# Antibody mutations at a helix-and-strand site of endoribonuclease YbeY

A surface that mixes hydrophobic and charged side chains poses a double problem: a binder must cover the nonpolar groups without stripping water from charges it cannot pair. The site considered here, on endoribonuclease YbeY from the Parcubacteria group, is such a surface. Its helical part sets valine, leucine and tyrosine among arginines, while its strands add aromatic rings, isoleucines and charges of both signs.

The target sequence, which may represent one domain, is: MTPAYVSFFRRRFPAGLRAQLPRMIQVIPVSSARSQVLNRVYRGRSKATNVLSFRYGKEYGEIIICPEVIRRETHNAGLDARFQTARMVLHGMIHLSGLHHEESQGADGRTLRLEARLLDAARHSQRPRHTRIATPTRA

The starting binder is an antibody Fv: VH: QVQLQESGPGLVKPSETLSLTCTVSGFSISDYVLHWVRQAPGKGLEWLGVINGPDHPLYNTPFTSRLTISVDTSKNQFSLKLSSVTAADTAVYYCARNYKGAFDHWGQGTLVTVSS VL: EIVLTQSPDFQSVTPKEKVTITCRASQSVDKKLHWYQQKPDQSPKLLIKHASTLESGIPSRFSGSGSGTDFTLTINSLEAEDAATYYCQQSNSFPFTFGQGTKLEIK

The predicted pose of the binder on its target:
């Protein structure tokens, strides 16, 4: 499931950004306790977080997710649970692609449009096959 | 207070495995992130690796096939193994605690000499 | 990997003078650049974190500046105890890397 999201999004990144992604990306689930430690140590935040990403040159990147935080935030906000994990993987990949430098520019419309497009593509590809394939026969 | 201390054999033969342990006091390693760094005699500092997620270490590229970093939270220990050593691996080895990218606490270091 | 190049490699200085050491990164590290002091047979000691933040317990004669690729460590009014090797280190991306070091000696 989670590795499939990496492959799915990579294929759909614009070529320039895709070339900046690490060659291998792992998605690693951690406990809420470990997420809290990592968020504090690397970002100075006291709470567990839904996602962190770490880049190692051009060879490797990690997307650390916390399923407990993801489930809690999905529940509390009334969000579609089917896509919350995919959103966190995408957010990690956007960070790993180097858009972090462009985040200092604030509301970069390019980043927001990319995020929206890729999430929409993921939403459509996750529709149940029966529902998506079985276009109702007009009786 | 906060202390880190490296330990292990001071002399290792070529082709064998170098094995070191970092023991900490004044904090739990499960609450922090430790890294290994080394320094060959008369040379600069070289980052070796870290472990952020369980069983998912990050190693500096030259060491990926030879280095193993592990954590034992029950013993408050952080360990390093470097296989197939040569004279080029002679160095002082440090464990260090990192916060927001900076190494704010270092062990005293332990010299490992690789010699026949 | 991000290469950090320090300048100078070595400097012999007179006490009470101002010393400037530079660190240039091969690509931007934002403000994720840190400075260490290492005396012979001792562990490195953190001086400056995040380009310009003085670590607790470090004398105010030490200061840091810079962002992106160009960084400076300044020692205002050098003291004899400042004879040491100084390293910069980046934490913008793995592998974390260090500069080659700048050795300061007292005349």
């Amino acid at each position: 499931m989670t590795p499939a999201y990496v492959s799915f999004f990579r294929r759909r990144f614009p070529a320039g950004l895709r070339a900046q992604l690490p060659r291998m990306i792992q998605v690693i689930p951690v406990s809420s306790a470990r997420s809290q430690v990592l968020n504090r140590v690397y970002r100075g935040r006291s709470k567990a977080t839904n996602v962190l990403s770490f880049r190692y040159g051009k060879e490797y990147g990690e997307i650390i997710i916390c399923p407990e935080v993801i489930r809690r935030e999905t529940h509390n906000a009334g969000l579609d649970a089917r896509f919350q994990t995919a959103r966190m993987v995408l957010h990690g990949m956007i960070h790993l692609s180097g858009l972090h430098h462009e985040e200092s520019q604030g509301a970069d419309g390019r980043t927001l449009r990319l995020e929206a497009r890729l999430l929409d593509a993921a939403r459509h590809s996750q529709r149940p096959r029966h529902t998506r394939i079985a276009t109702p026969t007009r009786a | 207070q906060v202390q880190l201390q490296e330990s292990g054999p001071g002399l290792v033969k070529p082709s064998e495995t170098l094995s070191l342990t970092c023991t900490v006091s004044g904090f739990s390693i499960s609450d922090y992130v430790l890294h290994w760094v080394r320094q060959a005699p008369g040379k600069g500092l070289e980052w070796l690796g870290v472990i952020n997620g369980p069983d998912h270490p990050l190693y500096n590229t030259p060491f990926t096939s030879r280095l193993t970093i592990s954590v034992d939270t029950s013993k408050n220990q952080f360990s390093l193994k470097l296989s197939s050593v040569t004279a080029a691996d002679t160095a002082v080895y440090y464990c260090a605690r990192n916060y927001k990218g900076a190494f704010d606490h270092w062990g005293q270091g332990t010299l490992v000499t690789v010699s026949s | 990997e991000i290469v950090l190049t320090q300048s100078p490699d070595f400097q012999s200085v007179t006490p009470k003078e101002k010393v400037t050491i530079t660190c240039r990164a091969s690509q931007s590290v934002d403000k994720k650049l840190h400075w260490y002091q290492q005396k012979p047979d001792q562990s490195p000691k953190l001086l400056i974190k995040h380009a310009s933040t003085l670590e607790s317990g470090i004398p105010s004669r030490f200061s840091g500046s810079g962002s992106g690729t160009d960084f400076t460590l300044t020692i205002n009014s050098l003291e004899a105890e400042d004879a040491a090797t100084y390293y910069c280190q980046q934490s913008n991306s793995f592998p974390f890397t260090f500069g080659q070091g700048t050795k300061l000696e007292i005349k």

HC and LC mark the binder's heavy and light chains, and numbering runs sequentially along each chain rather than by an antibody scheme. Every structure and binding effect described here is computed, not measured. Each variant is compared with its parent, the best design up to that point.

## Asparagine in place of HC Asp31

HC Asp31, in CDR-H1, makes a backbone hydrogen bond with target Arg40. Asparagine in its place is predicted to improve binding, and this variant becomes the parent.

The bond with Arg40 persists, while one between HC His56 and target Gln26 disappears. These contacts do not explain the predicted gain.

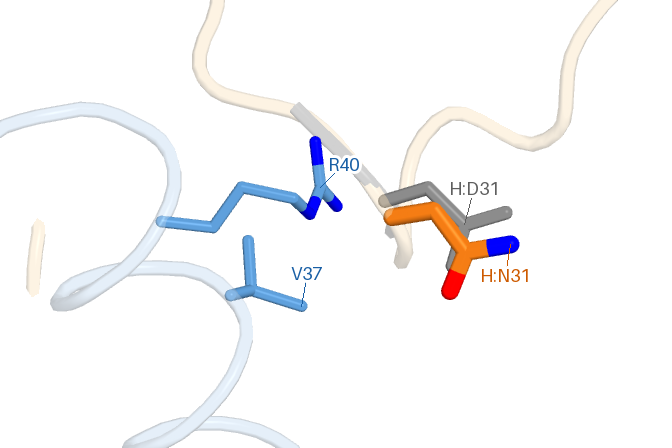
Asparagine (orange) in place of HC Asp31 (gray), with target Val37 and Arg40 in blue. The close-ups each come from a single predicted structure, whose polar contacts are dashed; the text counts only contacts that most of the models share.

## Leucine in place of HC Asn52

HC Asn52, in CDR-H2, lies against target Leu38 and Tyr42, hydrogen-bonds to that tyrosine and makes a backbone hydrogen bond with target Arg34. Leucine here leads to a predicted loss of affinity, so the parent stands.

Leucine keeps the backbone bond and extends the packing to target Phe54, and HC His35 takes over as the hydrogen-bond partner of Tyr42. However, HC Ile51 loses its backbone bond with Arg34, and LC Phe94 loses contact with Tyr42. In this background, those losses may outweigh the added nonpolar contact.

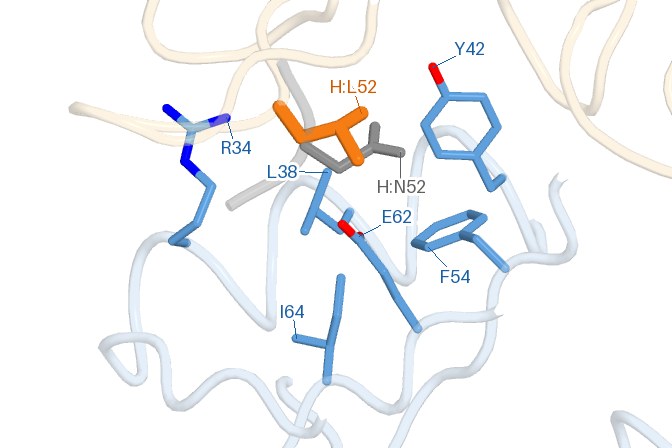
Leucine in place of HC Asn52, with target Arg34, Leu38, Tyr42 and Phe54.

## Isoleucine in place of HC Asn98

HC Asn98, in CDR-H3, only grazes target Val41. The variant assessed here has isoleucine in its place, and its predicted binding is far weaker than that of the parent, which is retained.

The complex cannot be modelled reliably, so the new contacts are unknown. A branched, nonpolar side chain may fit poorly among the neighbours this parent provides.

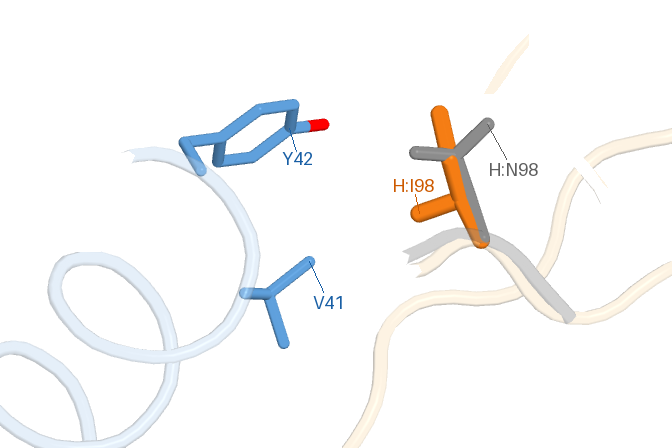
Isoleucine in place of HC Asn98, overlaid on the parent's pose, with target Val41 and Tyr42.

## Tyrosine in place of HC Lys100

HC Lys100, also in CDR-H3, rests against target Gly44 and shares a main-chain hydrogen bond with target Val41. All told, the variant with tyrosine here is predicted to bind much more weakly, and it is set aside.

No dependable binding geometry emerges. Tyrosine could in principle make the same main-chain bond, so the loss probably reflects the side chain's shape or missing charge.

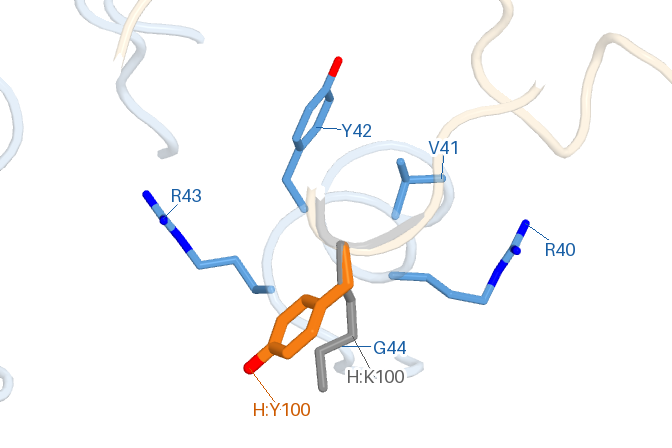
Tyrosine in place of HC Lys100, with target residues Arg40 to Gly44.

## Asparagine in place of HC His56 and glutamate in place of HC Asn98

HC His56, in CDR-H2, contacts target Ile28 on a strand, while HC Asn98 lies at the edge of target Val41. They become asparagine and glutamate, respectively. Next to the parent, this variant is expected to bind far worse, and neither mutation is kept.

Its placement on the target is uncertain. Removing the histidine ring could cost packing, and a carboxylate near valine could be costly to desolvate, but the two effects cannot be separated.

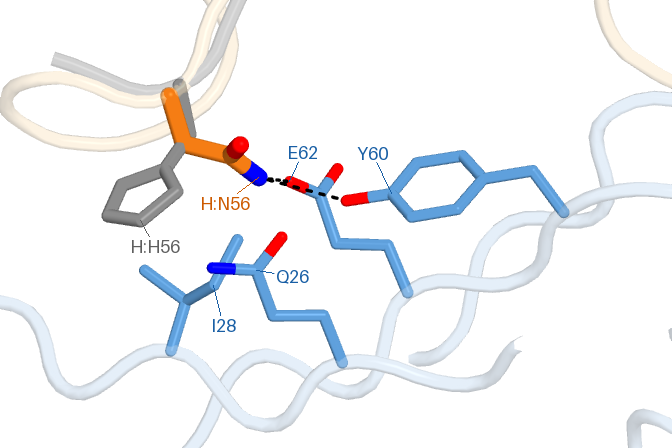
Asparagine in place of HC His56, with target Gln26, Ile28, Tyr60 and Glu62.

## Leucine in place of HC Asn52 and glutamate in place of LC Ser93

Leucine again replaces HC Asn52, which contacts target Arg34, Leu38 and Tyr42. Glutamate also replaces LC Ser93, a CDR-L3 residue that scarcely reaches target Arg55. The net prediction for the pair is improved binding, and both mutations enter the parent.

LC Glu93 lies along Arg55 and forms a salt bridge with it. The changes seen with leucine alone recur, including the contact with target Phe54 and the bond from HC His35 to Tyr42. In addition, HC His56 gains packing and a hydrogen bond with target Glu62, while HC Leu58 loses contact with target Tyr60. Since leucine alone is unfavorable in the same parent, the glutamate appears to make the difference, plausibly through charge pairing. It is not tested by itself, so whether leucine helps in its presence remains open.

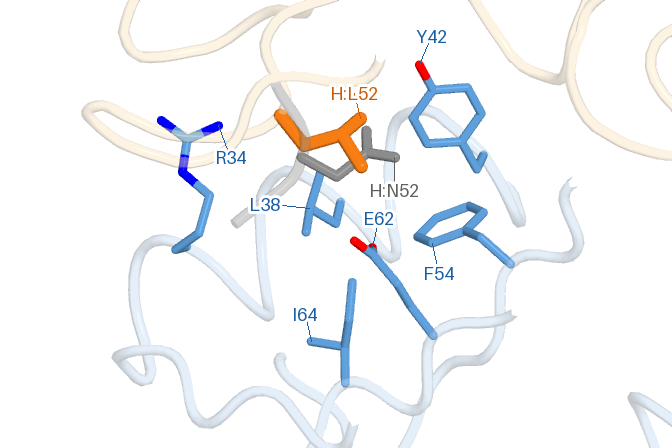
Leucine in place of HC Asn52, with target Leu38, Tyr42, Phe54 and Glu62.

## Leucine in place of HC Tyr32

In the new parent, HC Tyr32 of CDR-H1 makes only glancing contact with target Arg34, Val37, Arg40 and Val41. Leucine in its place is predicted to impair binding and is not carried forward.

HC Leu32 and HC Ile51 each gain a backbone hydrogen bond with Arg34, but HC Lys100 loses contact with target Gly44. The tyrosine ring may help position the binder's loops, a role for which the extra bonds would not compensate.

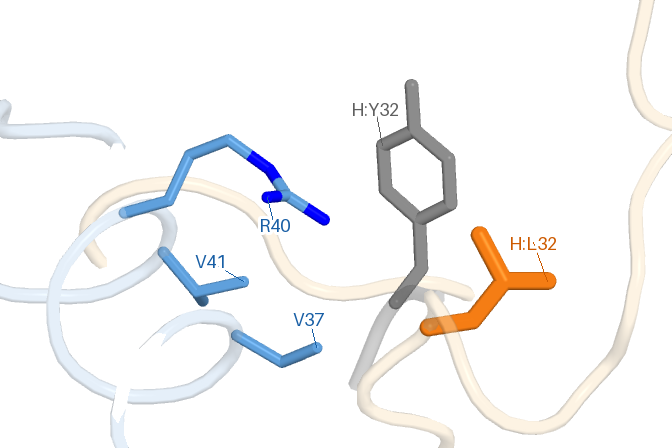
Leucine in place of HC Tyr32, with target Val37, Arg40 and Val41.

## Glutamine in place of HC Val33

The neighbouring HC Val33 sits against target Val41 and Tyr42. Glutamine at this position brings a large predicted loss of affinity, and valine stays.

Modelling gives no trustworthy arrangement of the complex. A longer, polar side chain is probably ill suited to a hydrophobic patch that compact valine covers well.

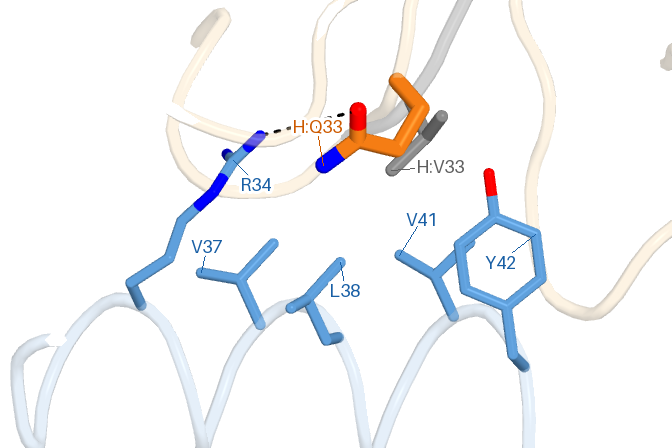
Glutamine in place of HC Val33, with target Val37, Leu38, Val41 and Tyr42.

## Valine in place of HC His56 and glutamate in place of HC Tyr99

HC His56 now contacts target Ile28, Glu62 and Ile64 and hydrogen-bonds to Glu62, while HC Tyr99, in CDR-H3, covers target Arg40 and Val41. The variant under assessment carries valine and glutamate, respectively, and its computed binding is far weaker than the parent's. Both mutations are dropped.

HC Val56 keeps only the contact with Ile28, and HC Glu99 trades the ring's packing for a salt bridge with Arg40. The new ion pair apparently cannot repay the lost interactions, although neither mutation can be blamed individually.

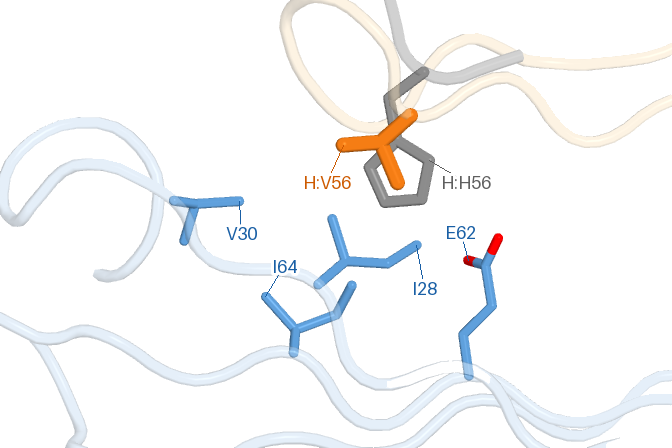
Valine in place of HC His56, with target Ile28, Val30, Glu62 and Ile64.

## Isoleucine in place of HC Asn98, with HC Leu52 and LC Glu93 present

In this parent, HC Asn98 lightly brushes target Val41 and Tyr42. Overall, the isoleucine variant is predicted to bind more strongly, and it becomes the parent.

HC Ile98 packs against Tyr42, although HC Tyr99 loses contact with Val41. The same mutation is strongly unfavorable in the earlier background, so its effect depends on context. One plausible reading is that HC Leu52 alters the surroundings of Tyr42 so that they accept another hydrophobic neighbour, but the two parents also differ at LC position 93.

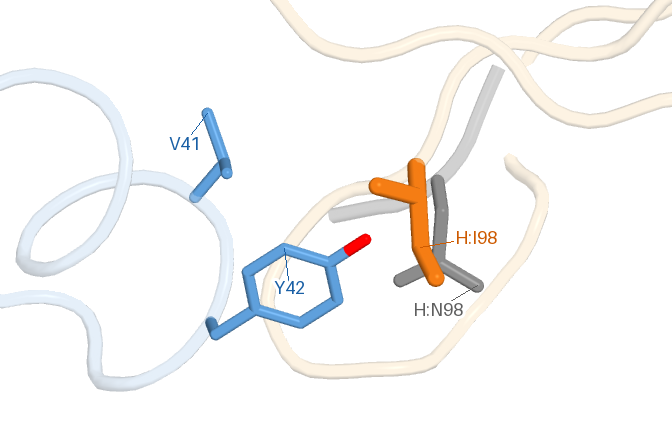
Isoleucine in place of HC Asn98, with target Val41 and Tyr42.

## Leucine in place of LC Phe96

LC Phe96, in CDR-L3, has only marginal contact with target Tyr42. Compared with the parent, the leucine variant is predicted to bind about equally well, and phenylalanine is retained.

Leucine makes no persistent contact with the target, which suggests that the ring it replaces contributes little directly.

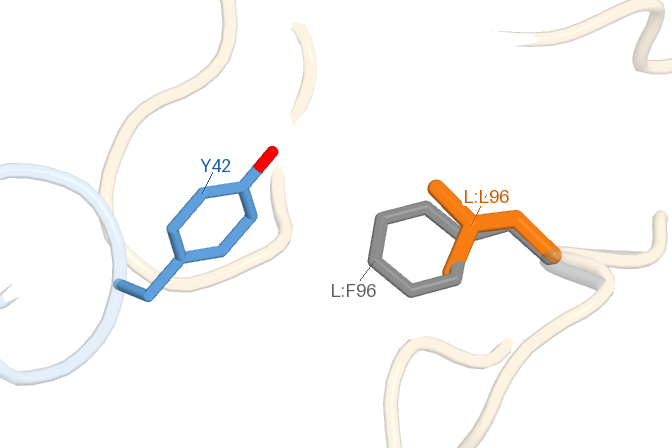
Leucine in place of LC Phe96, with target Tyr42.

## Lysine in place of HC Leu52

HC Leu52 nestles among target Leu38, Tyr42 and Phe54 and has a backbone hydrogen bond with target Arg34. The computed verdict on lysine here is much poorer binding, so leucine remains.

The variant cannot be placed on the target with confidence. The likely difficulty is burying a charged amino group among largely nonpolar side chains.

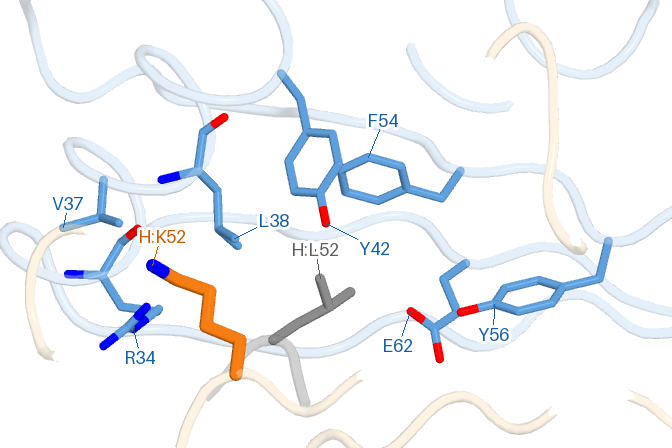
Lysine in place of HC Leu52, overlaid on the parent's pose, with target Arg34, Leu38, Tyr42 and Phe54.

## Asparagine in place of HC Tyr99

HC Tyr99 now leans on target Arg40 and Gly44. Asparagine in its place is expected to make no appreciable difference to binding, and the parent is unchanged.

HC Asn99 hardly reaches target Val41, but HC Ile98 gains packing against that valine. Either this offsets the missing ring, or the ring matters little in this background.

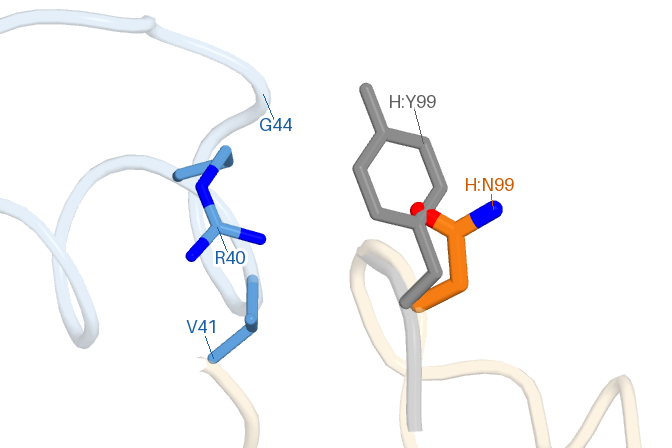
Asparagine in place of HC Tyr99, with target Arg40, Val41 and Gly44.

## Leucine in place of HC Lys100

HC Lys100 retains its main-chain hydrogen bond with target Val41 and lies against target Arg43 and Gly44. The leucine variant shows a large loss of predicted affinity and is not adopted.

No reliable model is available to show its contacts. Since tyrosine also fares badly here, lysine's charge or its flexible, unbranched shape probably matters.

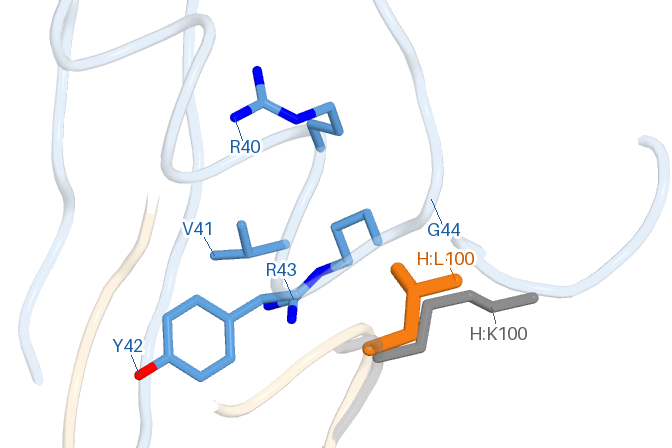
Leucine in place of HC Lys100, overlaid on the parent's pose, with target residues Arg40 to Gly44.

## The resulting design and what the predictions favor

The best design of the series differs from the start by HC Asn31, HC Leu52, HC Ile98 and LC Glu93. It is predicted to bind far better than the starting Fv, and its interface is modelled with confidence.

Its sequence is: VH: QVQLQESGPGLVKPSETLSLTCTVSGFSISNYVLHWVRQAPGKGLEWLGVILGPDHPLYNTPFTSRLTISVDTSKNQFSLKLSSVTAADTAVYYCARIYKGAFDHWGQGTLVTVSS VL: EIVLTQSPDFQSVTPKEKVTITCRASQSVDKKLHWYQQKPDQSPKLLIKHASTLESGIPSRFSGSGSGTDFTLTINSLEAEDAATYYCQQSNEFPFTFGQGTKLEIK

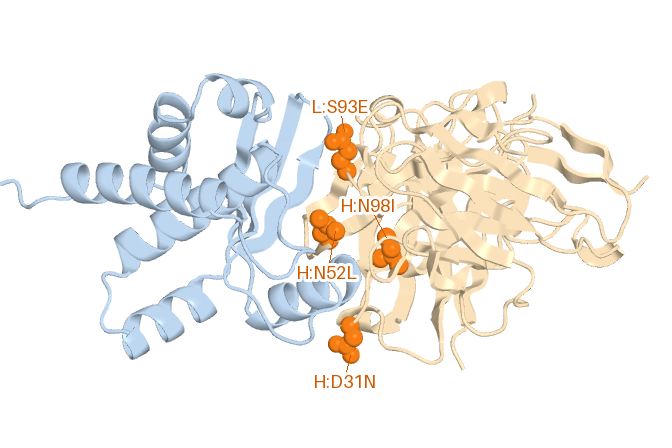
The whole final complex, with the target in pale blue, the binder in pale orange and side chains that differ from the start as orange spheres.

The predictions favor a nonpolar cluster around target Tyr42, formed by HC Val33, Leu52 and Ile98, with HC His35 supplying a hydrogen bond. This preference depends on the combination: HC Leu52 is part of a predicted gain only alongside LC Glu93, and HC Ile98 is favored only once both are present.

On the strands, the favored arrangement pairs an acidic residue at LC position 93 with target Arg55 and keeps HC His56, whose ring meets target Ile28 and Ile64 while bonding to Glu62. LC Phe94, which is never varied, covers target Phe54 and Tyr56 and makes main-chain bonds with Arg55 and Gly57. Along the helix, the predictions prefer asparagine to aspartate at HC position 31, tyrosine to leucine at HC position 32, and lysine at HC position 100.

LC position 96 tolerates leucine and HC position 99 tolerates asparagine, in each case without predicted gain. The changes to avoid are a long polar side chain at HC position 33, a positive charge at HC position 52, and an aromatic or branched hydrophobic replacement for HC Lys100. A new salt bridge accompanies a predicted gain where the interface packing is largely kept, but not where packing is given up.